# Mutants of a minibinder against a Vibrio YhcH/YjgK/YiaL family protein

The target is a YhcH/YjgK/YiaL family protein from an unclassified Vibrio.

Target sequence: MHCSDIHSLDNNNLIHQFISRALKLELSSLELGVTKIDEDHFFVVKVHDNDRALDDSQIEIHRSYIDVHLVLAGQETLTYAIKPATSAFMDGKKFDNDVEFVESVNNEQSVTLNEGEFVVFYPGEWHRPMVSKSGGQPINKVVIKIDSSLYNSTSSHS

Starting binder: MRRRNRRFLERLFARFERQLRQALEAFEKNGGNLSRLIEMMEYYLKYFRGQLKAFIRRYRREQ

Co-folded model of the target and the binder:
Amino acid sequence: MHCSDIHSLDNNNLIHQFISRALKLELSSLELGVTKIDEDHFFVVKVHDNDRALDDSQIEIHRSYIDVHLVLAGQETLTYAIKPATSAFMDGKKFDNDVEFVESVNNEQSVTLNEGEFVVFYPGEWHRPMVSKSGGQPINKVVIKIDSSLYNSTSSHS
Amino acid sequence: MRRRNRRFLERLFARFERQLRQALEAFEKNGGNLSRLIEMMEYYLKYFRGQLKAFIRRYRREQ
Repeated sequence: MHCSDIHSLDNNNLIHQFISRALKLELSSLELGVTKIDEDHFFVVKVHDNDRALDDSQIEIHRSYIDVHLVLAGQETLTYAIKPATSAFMDGKKFDNDVEFVESVNNEQSVTLNEGEFVVFYPGEWHRPMVSKSGGQPINKVVIKIDSSLYNSTSSHS
Repeated sequence: MRRRNRRFLERLFARFERQLRQALEAFEKNGGNLSRLIEMMEYYLKYFRGQLKAFIRRYRREQ
């Protein structure tokens, strides 16, 4: 889990390099839904929707994809667990379609993102996006999806 | 069914309906690209199915 913003991108940070590539799409003008940058390996999901109360939400986790949640307009609060999922959980689940959901995790913390700010969740990191005390607050955001195979194998590329 | 469970399902269904309508609107704006429509709908369906499965596990525990 790592927080930053689009004005503080570090050229030596591999995830920030992927974020810089995504920014070239002019994210504010994208159609809602999926826009591919590199097939299923690297894509953006444009979202415009209301947040929800914690009781109306679920915690999610990914097996292979790195999530970058970037706010374009409004304010997004997310929760996350301090500790990643255990190896037993990660190995014991099928992760049909790369995602699993649970009701609760231990030691949930929150982060609030303003316009241009983002949070990175690596595979195995629990997160609950788009939540607020009462729900109903509109958010414009993107989720940048990066297959961890791209992240792990970038240095072997030739 | 408990009120909290009914409310959760109603909001899950409404969110999924909004996502499908967004996919249809994008289809109309992009000149009717059917492959893109299917891709978007399959993406939203993956999340809906996962969320529904998690709800079902909760519901069974409460019985």

All structures and binding outcomes here come from computation, and none has been measured.

1. What does R4K do to a binder whose Arg4, in the first helix, only grazes target Asp55? The mutation is predicted to be tolerated, and the parent sequence stays. Lys4 makes no lasting contact, suggesting that little depends on this position.

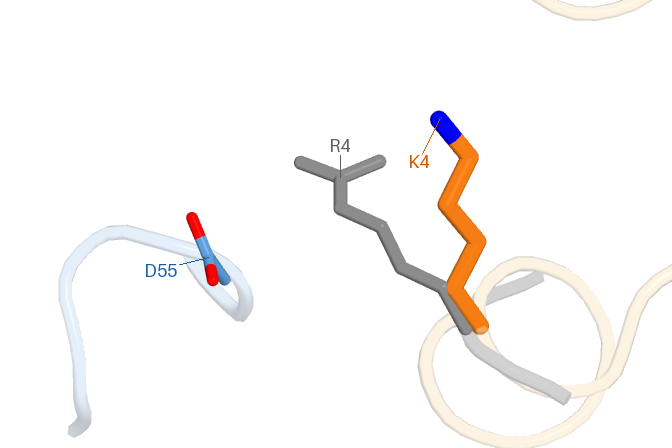
R4K near target Asp55, with the old side chain gray, the new one orange and target residues blue. In every panel, a dashed line is a polar contact in that particular model; the text goes by what most predictions agree on, which may be fewer bonds.

2. How does R36K/Y47R/G50Q fare in the second helix, where Arg36 bonds to target Glu31 and the Val34 backbone, Tyr47 rests on target Val99 and Phe101, and Gly50 brushes that same Phe101? The mutant is predicted to bind better and becomes the parent sequence. Lys36 keeps the old bonds, while Arg47 forms a salt bridge with target Glu60. Gln50 lies against target Asp96, Val99 and Phe101 and hydrogen-bonds to the Val99 backbone. Both the charge pair and the fuller packing may contribute, but this mutant cannot separate them.

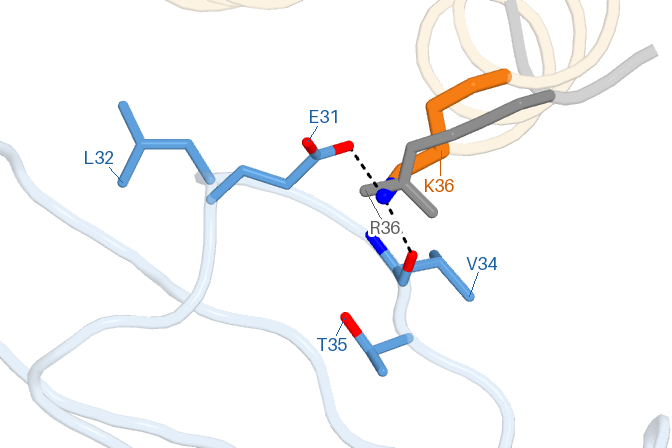
R36K beside target Glu31, Leu32, Val34 and Thr35.

3. Binder Arg47 pairs with target Glu60, so what follows from R47K? It is expected to hurt and is dropped. Lys47 settles against target Phe101 without the salt bridge. Positive charge alone seems insufficient, perhaps because reaching Glu60 takes arginine's length and broad tip.

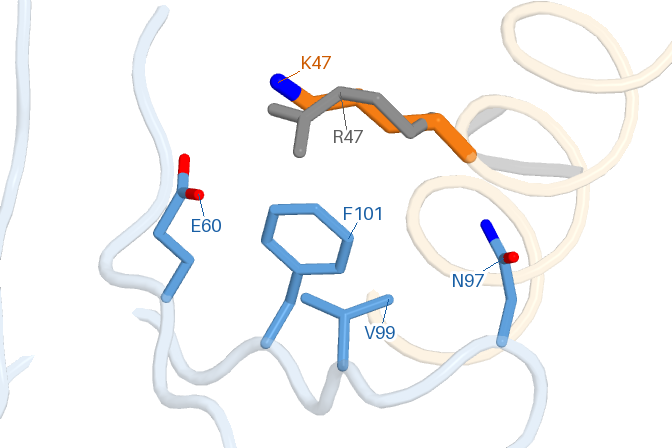
R47K among target Glu60, Asn97, Val99 and Phe101.

4. What happens when R47Y replaces the same Glu60-paired arginine with the original tyrosine? This mutant is inferior by the score, so Arg47 remains. Tyr47 hydrogen-bonds to target Glu60 and touches Val99 and Phe101, while binder Lys36 loses its salt bridge. A neutral hydrogen bond and ring packing apparently cannot replace the charge pair.

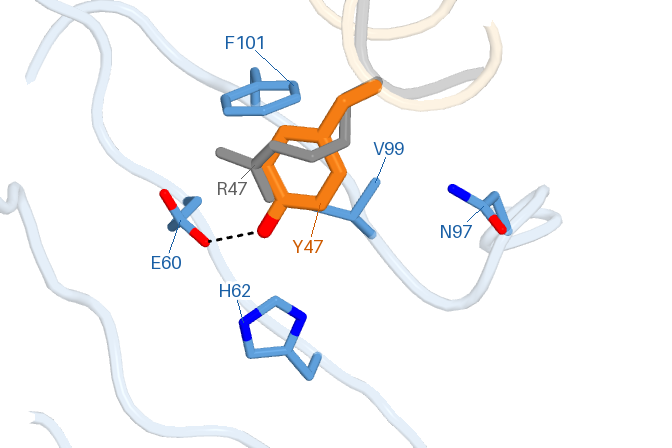
R47Y with target Glu60, His62, Val99 and Phe101.

5. What is the effect of K53E, given the salt bridge from binder Lys53 to target Asp96? The mutant is expected to be a weaker binder and is set aside. Glu53 puts a negative charge beside Asp96, probably turning attraction into repulsion.

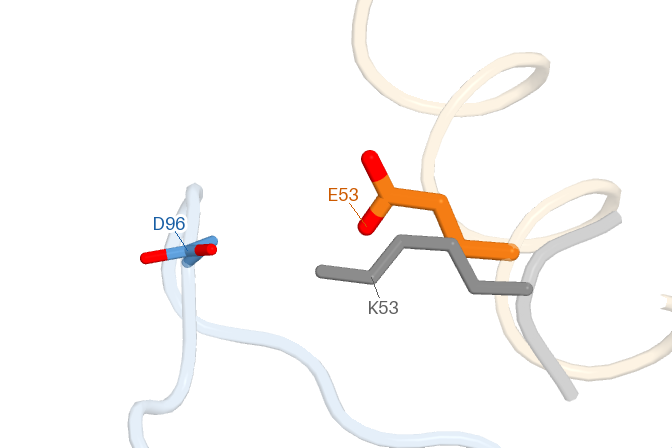
K53E beside target Asp96.

6. Does R4Q matter, with Arg4 making no persistent target contact in this parent sequence? Predicted binding is about the same, and Arg4 stays. Gln4 also finds no partner, consistent with a position at the fringe of the interface.

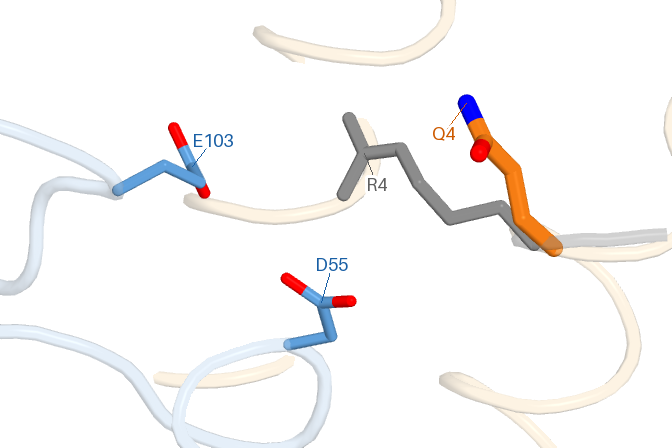
R4Q near target Asp55 and Glu103.

7. How does the binder respond to R7W, where Arg7 forms a salt bridge with target Asp56? The mutation is predicted to be tolerated, though it is not kept. Trp7 has no stable hold on the target. Binder Arg11 may be partner enough for Asp56, and a bridge gained between binder Arg57 and target Glu100 may offset the loss.

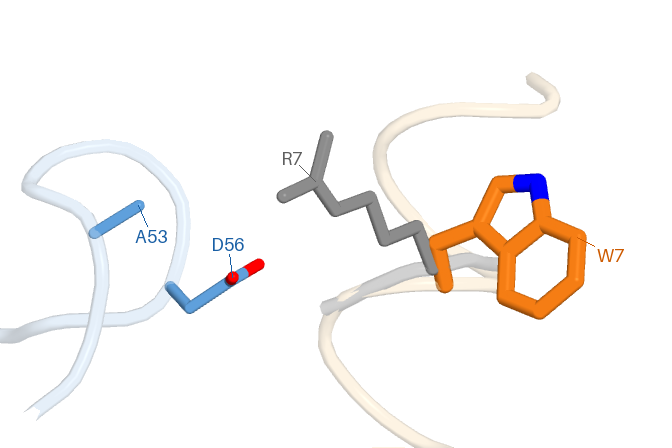
R7W near target Ala53 and Asp56.

8. What comes of R15K/Q22Y/K36M, when Arg15 lies against target Arg52, Gln22 touches target Leu32 and bonds to the His48 backbone, and Lys36 bonds to target Glu31 and the Val34 backbone? The mutant is predicted to bind far worse and is discarded. Lys15 only grazes target Asp49, Tyr22 keeps just the Leu32 contact, and Met36 disengages. Losing the backbone hydrogen bonds and the salt bridge is a likely cause, though no single mutation can be blamed.

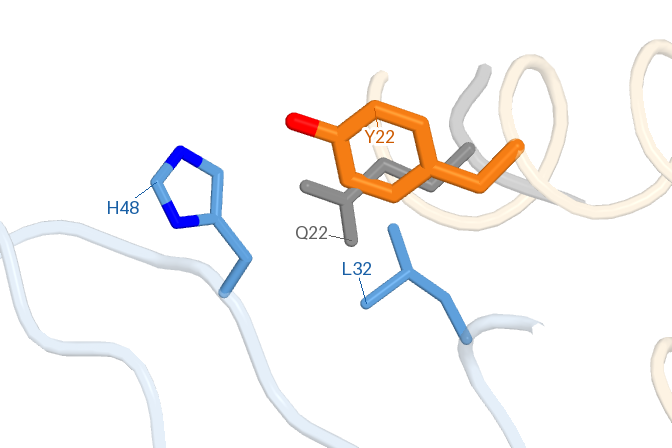
Q22Y beside target Leu32 and His48.

9. Binder Leu45 has no regular contact with the target, so what does L45G change? The mutant is about level by the score, and the parent sequence stands. Gly45 is equally uninvolved. Glycine often destabilizes a helix, but no clear cost appears here.

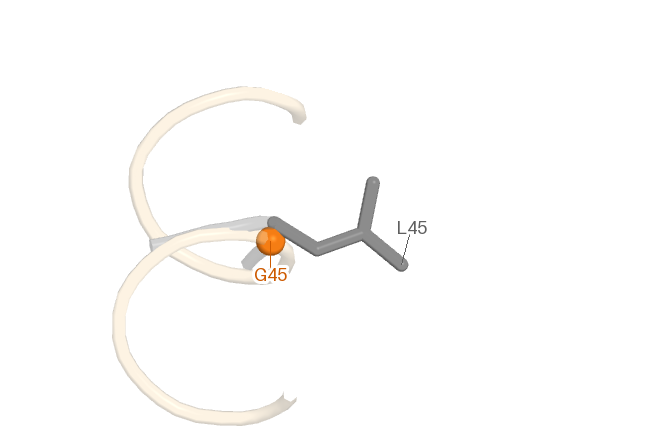
L45G, with no target residue close enough to draw.

10. What about R11K/Y44D/L45A, where Arg11 packs and pairs with target Asp56, Tyr44 skims target Val45 and Lys46, and Leu45 has no partner? The combination is predicted to be tolerated but is not carried forward. Lys11 still touches Asp56 without the salt bridge, and neither Asp44 nor Ala45 engages the target. The lost bridge may be dispensable, or balanced by the one binder Arg57 gains with target Glu100.

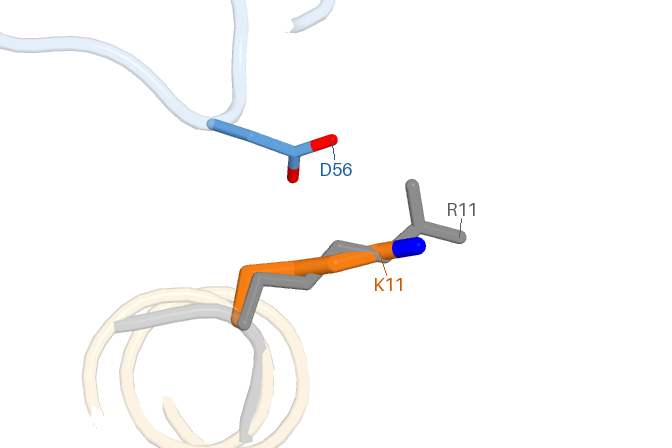
R11K beside target Asp56.

11. How does F8H/Q51D/F55M turn out, given that Phe8 rests on target Asp56 and Gln58, Gln51 contacts target Gln58 and Phe101, and Phe55 brushes target Gln58 and Glu103? It is predicted to be severely damaging and is dropped. His8 bonds to the target's Asp55 backbone, Asp51 pairs with target Arg52, and Met55 grazes target Asp56 and Gln58. Contacts also shift along both helices. The new polar bonds seemingly cannot repay the lost packing around Gln58 and the hydrogen bond to it from the binder's backbone.

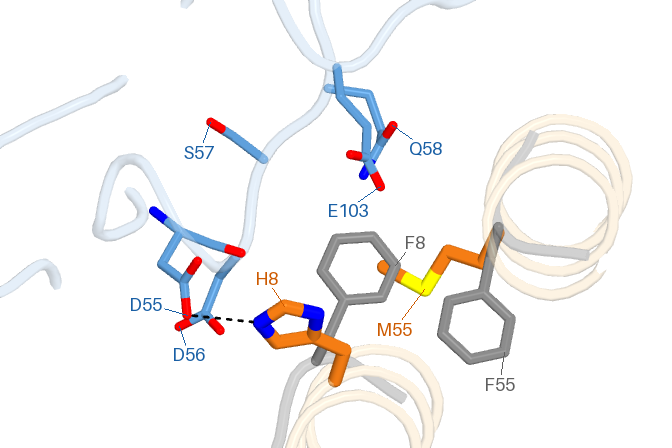
F8H and F55M with target Asp55, Asp56, Gln58 and Glu103.

12. What does E17A do in the first helix, where Glu17 has no steady target partner? Binding is expected to be essentially unchanged, and Glu17 is retained. Ala17 also stays out of contact, which probably explains the indifference.

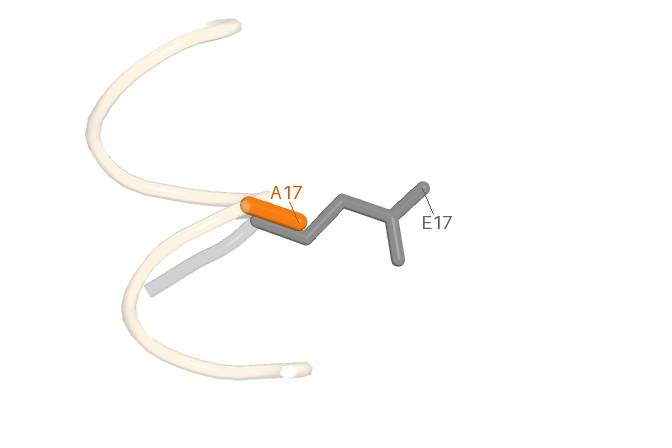
E17A, with no target residue near enough to show.

13. Where does K36R/R47Y/R49L lead, with Lys36 bonded to target Glu31 and Val34, Arg47 paired with target Glu60, and Arg49 just reaching target Asp96? The mutant is predicted to bind worse and is not kept. Arg36 holds the Val34 backbone but lacks the Glu31 bridge, Tyr47 hydrogen-bonds to Glu60 and touches target Phe101, and Leu49 has no partner. Since R47Y alone is also inferior by the score, it could account for the decline.

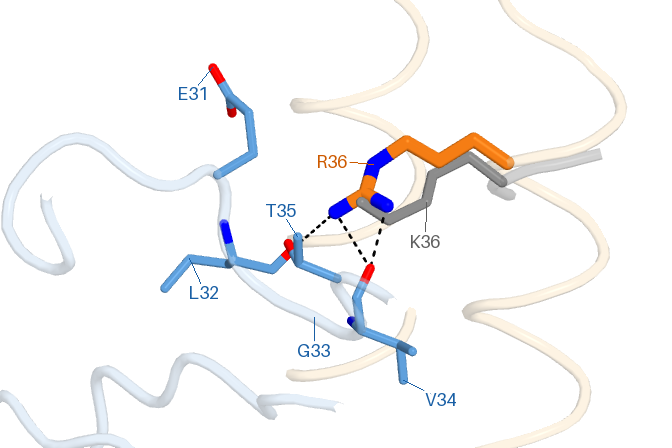
K36R with target Glu31, Gly33, Val34 and Thr35.

14. What results from R18Q/R47I/R57W, when Arg18 pairs with target Asp49, Arg47 pairs with target Glu60, and Arg57 bonds to the target's Phe101 backbone near Lys93? This mutant is expected to be a much weaker binder, so the parent sequence stays. Gln18 and Trp57 lose steady contact, and Ile47 merely skims target Val99 and Phe101. Stripping polar anchors from both helices is the probable cause, with each mutation's share unknown.

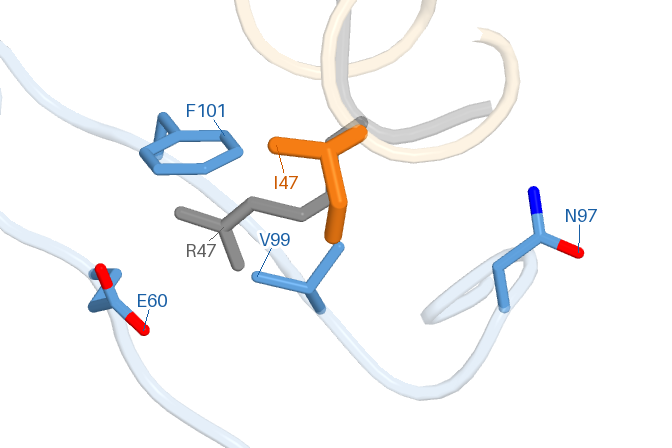
R47I among target Glu60, Asn97, Val99 and Phe101.

15. How does F8R/R18N/Q22L compare with the parent sequence, in which Phe8 lies on target Asp56 and Gln58, Arg18 pairs with target Asp49, and Gln22 meets target Leu32 and the His48 backbone? It is far inferior by the score and is discarded. Arg8 bonds to target Glu103 and the Asp55 backbone, Asn18 hardly reaches Asp49, and Leu22 touches Leu32 without the hydrogen bond. Any of the lost contacts may matter, and the new ones apparently fail to compensate.

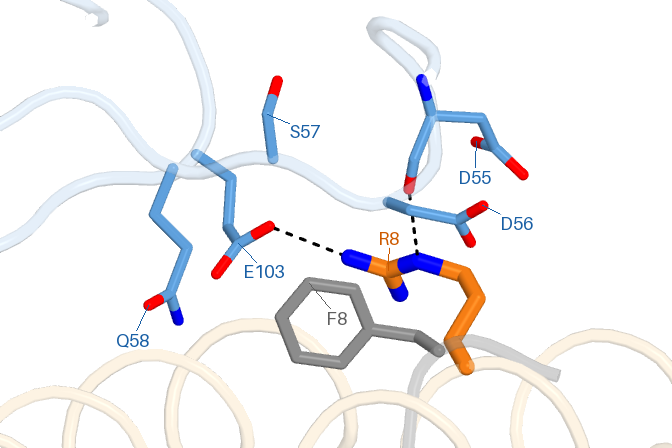
F8R with target Asp55, Asp56, Gln58 and Glu103.

16. What does M40T do where binder Met40 lies against target Leu32 and Gly33? It is predicted to be advantageous and is kept. Thr40 still touches Gly33 and adds a hydrogen bond to the target's Val34 backbone. Binder Glu39 and Tyr43 gain packing against target Lys36 and Phe43 respectively, and binder Arg57 pairs with target Glu100, although binder Lys36 loses its Glu31 bridge. A short hydroxyl-bearing side chain plausibly suits this exposed strand backbone and lets the helix sit closer.

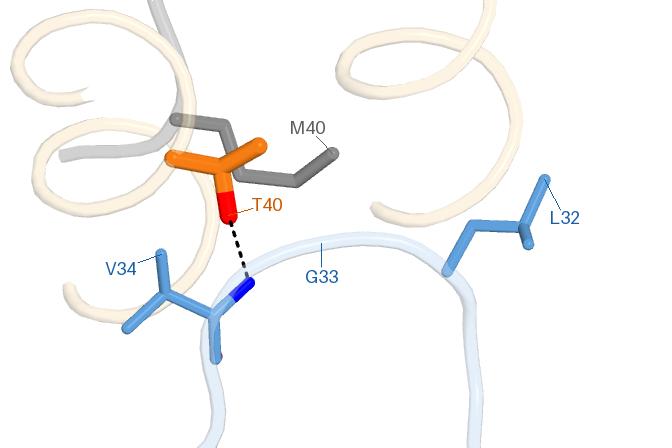
M40T beside target Leu32, Gly33 and Val34.

The best design overall carries R36K/M40T/Y47R/G50Q. It is predicted to bind far better than the starting binder, with a confidently modelled interface.

Final sequence: MRRRNRRFLERLFARFERQLRQALEAFEKNGGNLSKLIETMEYYLKRFRQQLKAFIRRYRREQ

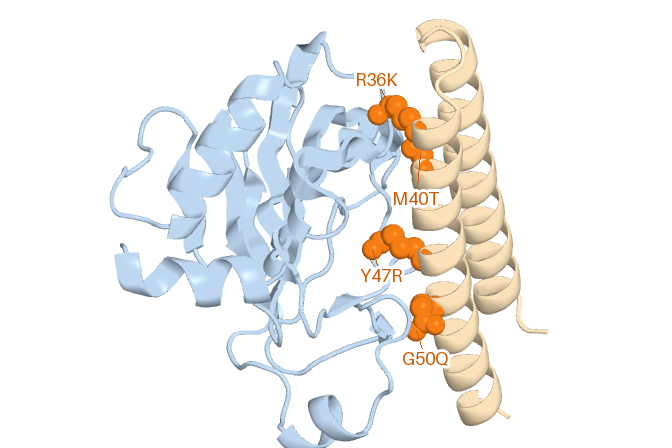
The final complex, with the target pale blue, the binder pale orange and side chains that differ from the start as orange spheres.

The predictions favor a binder that meets the target's acidic residues with positive charges and its exposed backbone with hydrogen bonds. The clearest evidence comes from single mutations in the second helix: arginine at 47 for target Glu60, lysine over glutamate at 53 for target Asp96, and threonine at 40 for the target's Val34 backbone.

Combined mutations lend less certain support to glutamine at binder positions 22 and 50 and a basic residue at 36, all bonding to target backbone, along with Arg18 facing target Asp49, Arg57 at the target's Phe101 backbone, and Phe8 and Gln51 packed around target Gln58. Binder Tyr43 covers target Val34, Phe43 and Val45, but is never varied. Binder positions 4, 7, 11, 17, 44 and 45 accept the substitutions tried.

The predictions disfavor lysine or tyrosine at binder position 47, an acid at 53, and combinations that give up the backbone hydrogen bonds, remove several salt bridges together, or disturb the packing around target Gln58.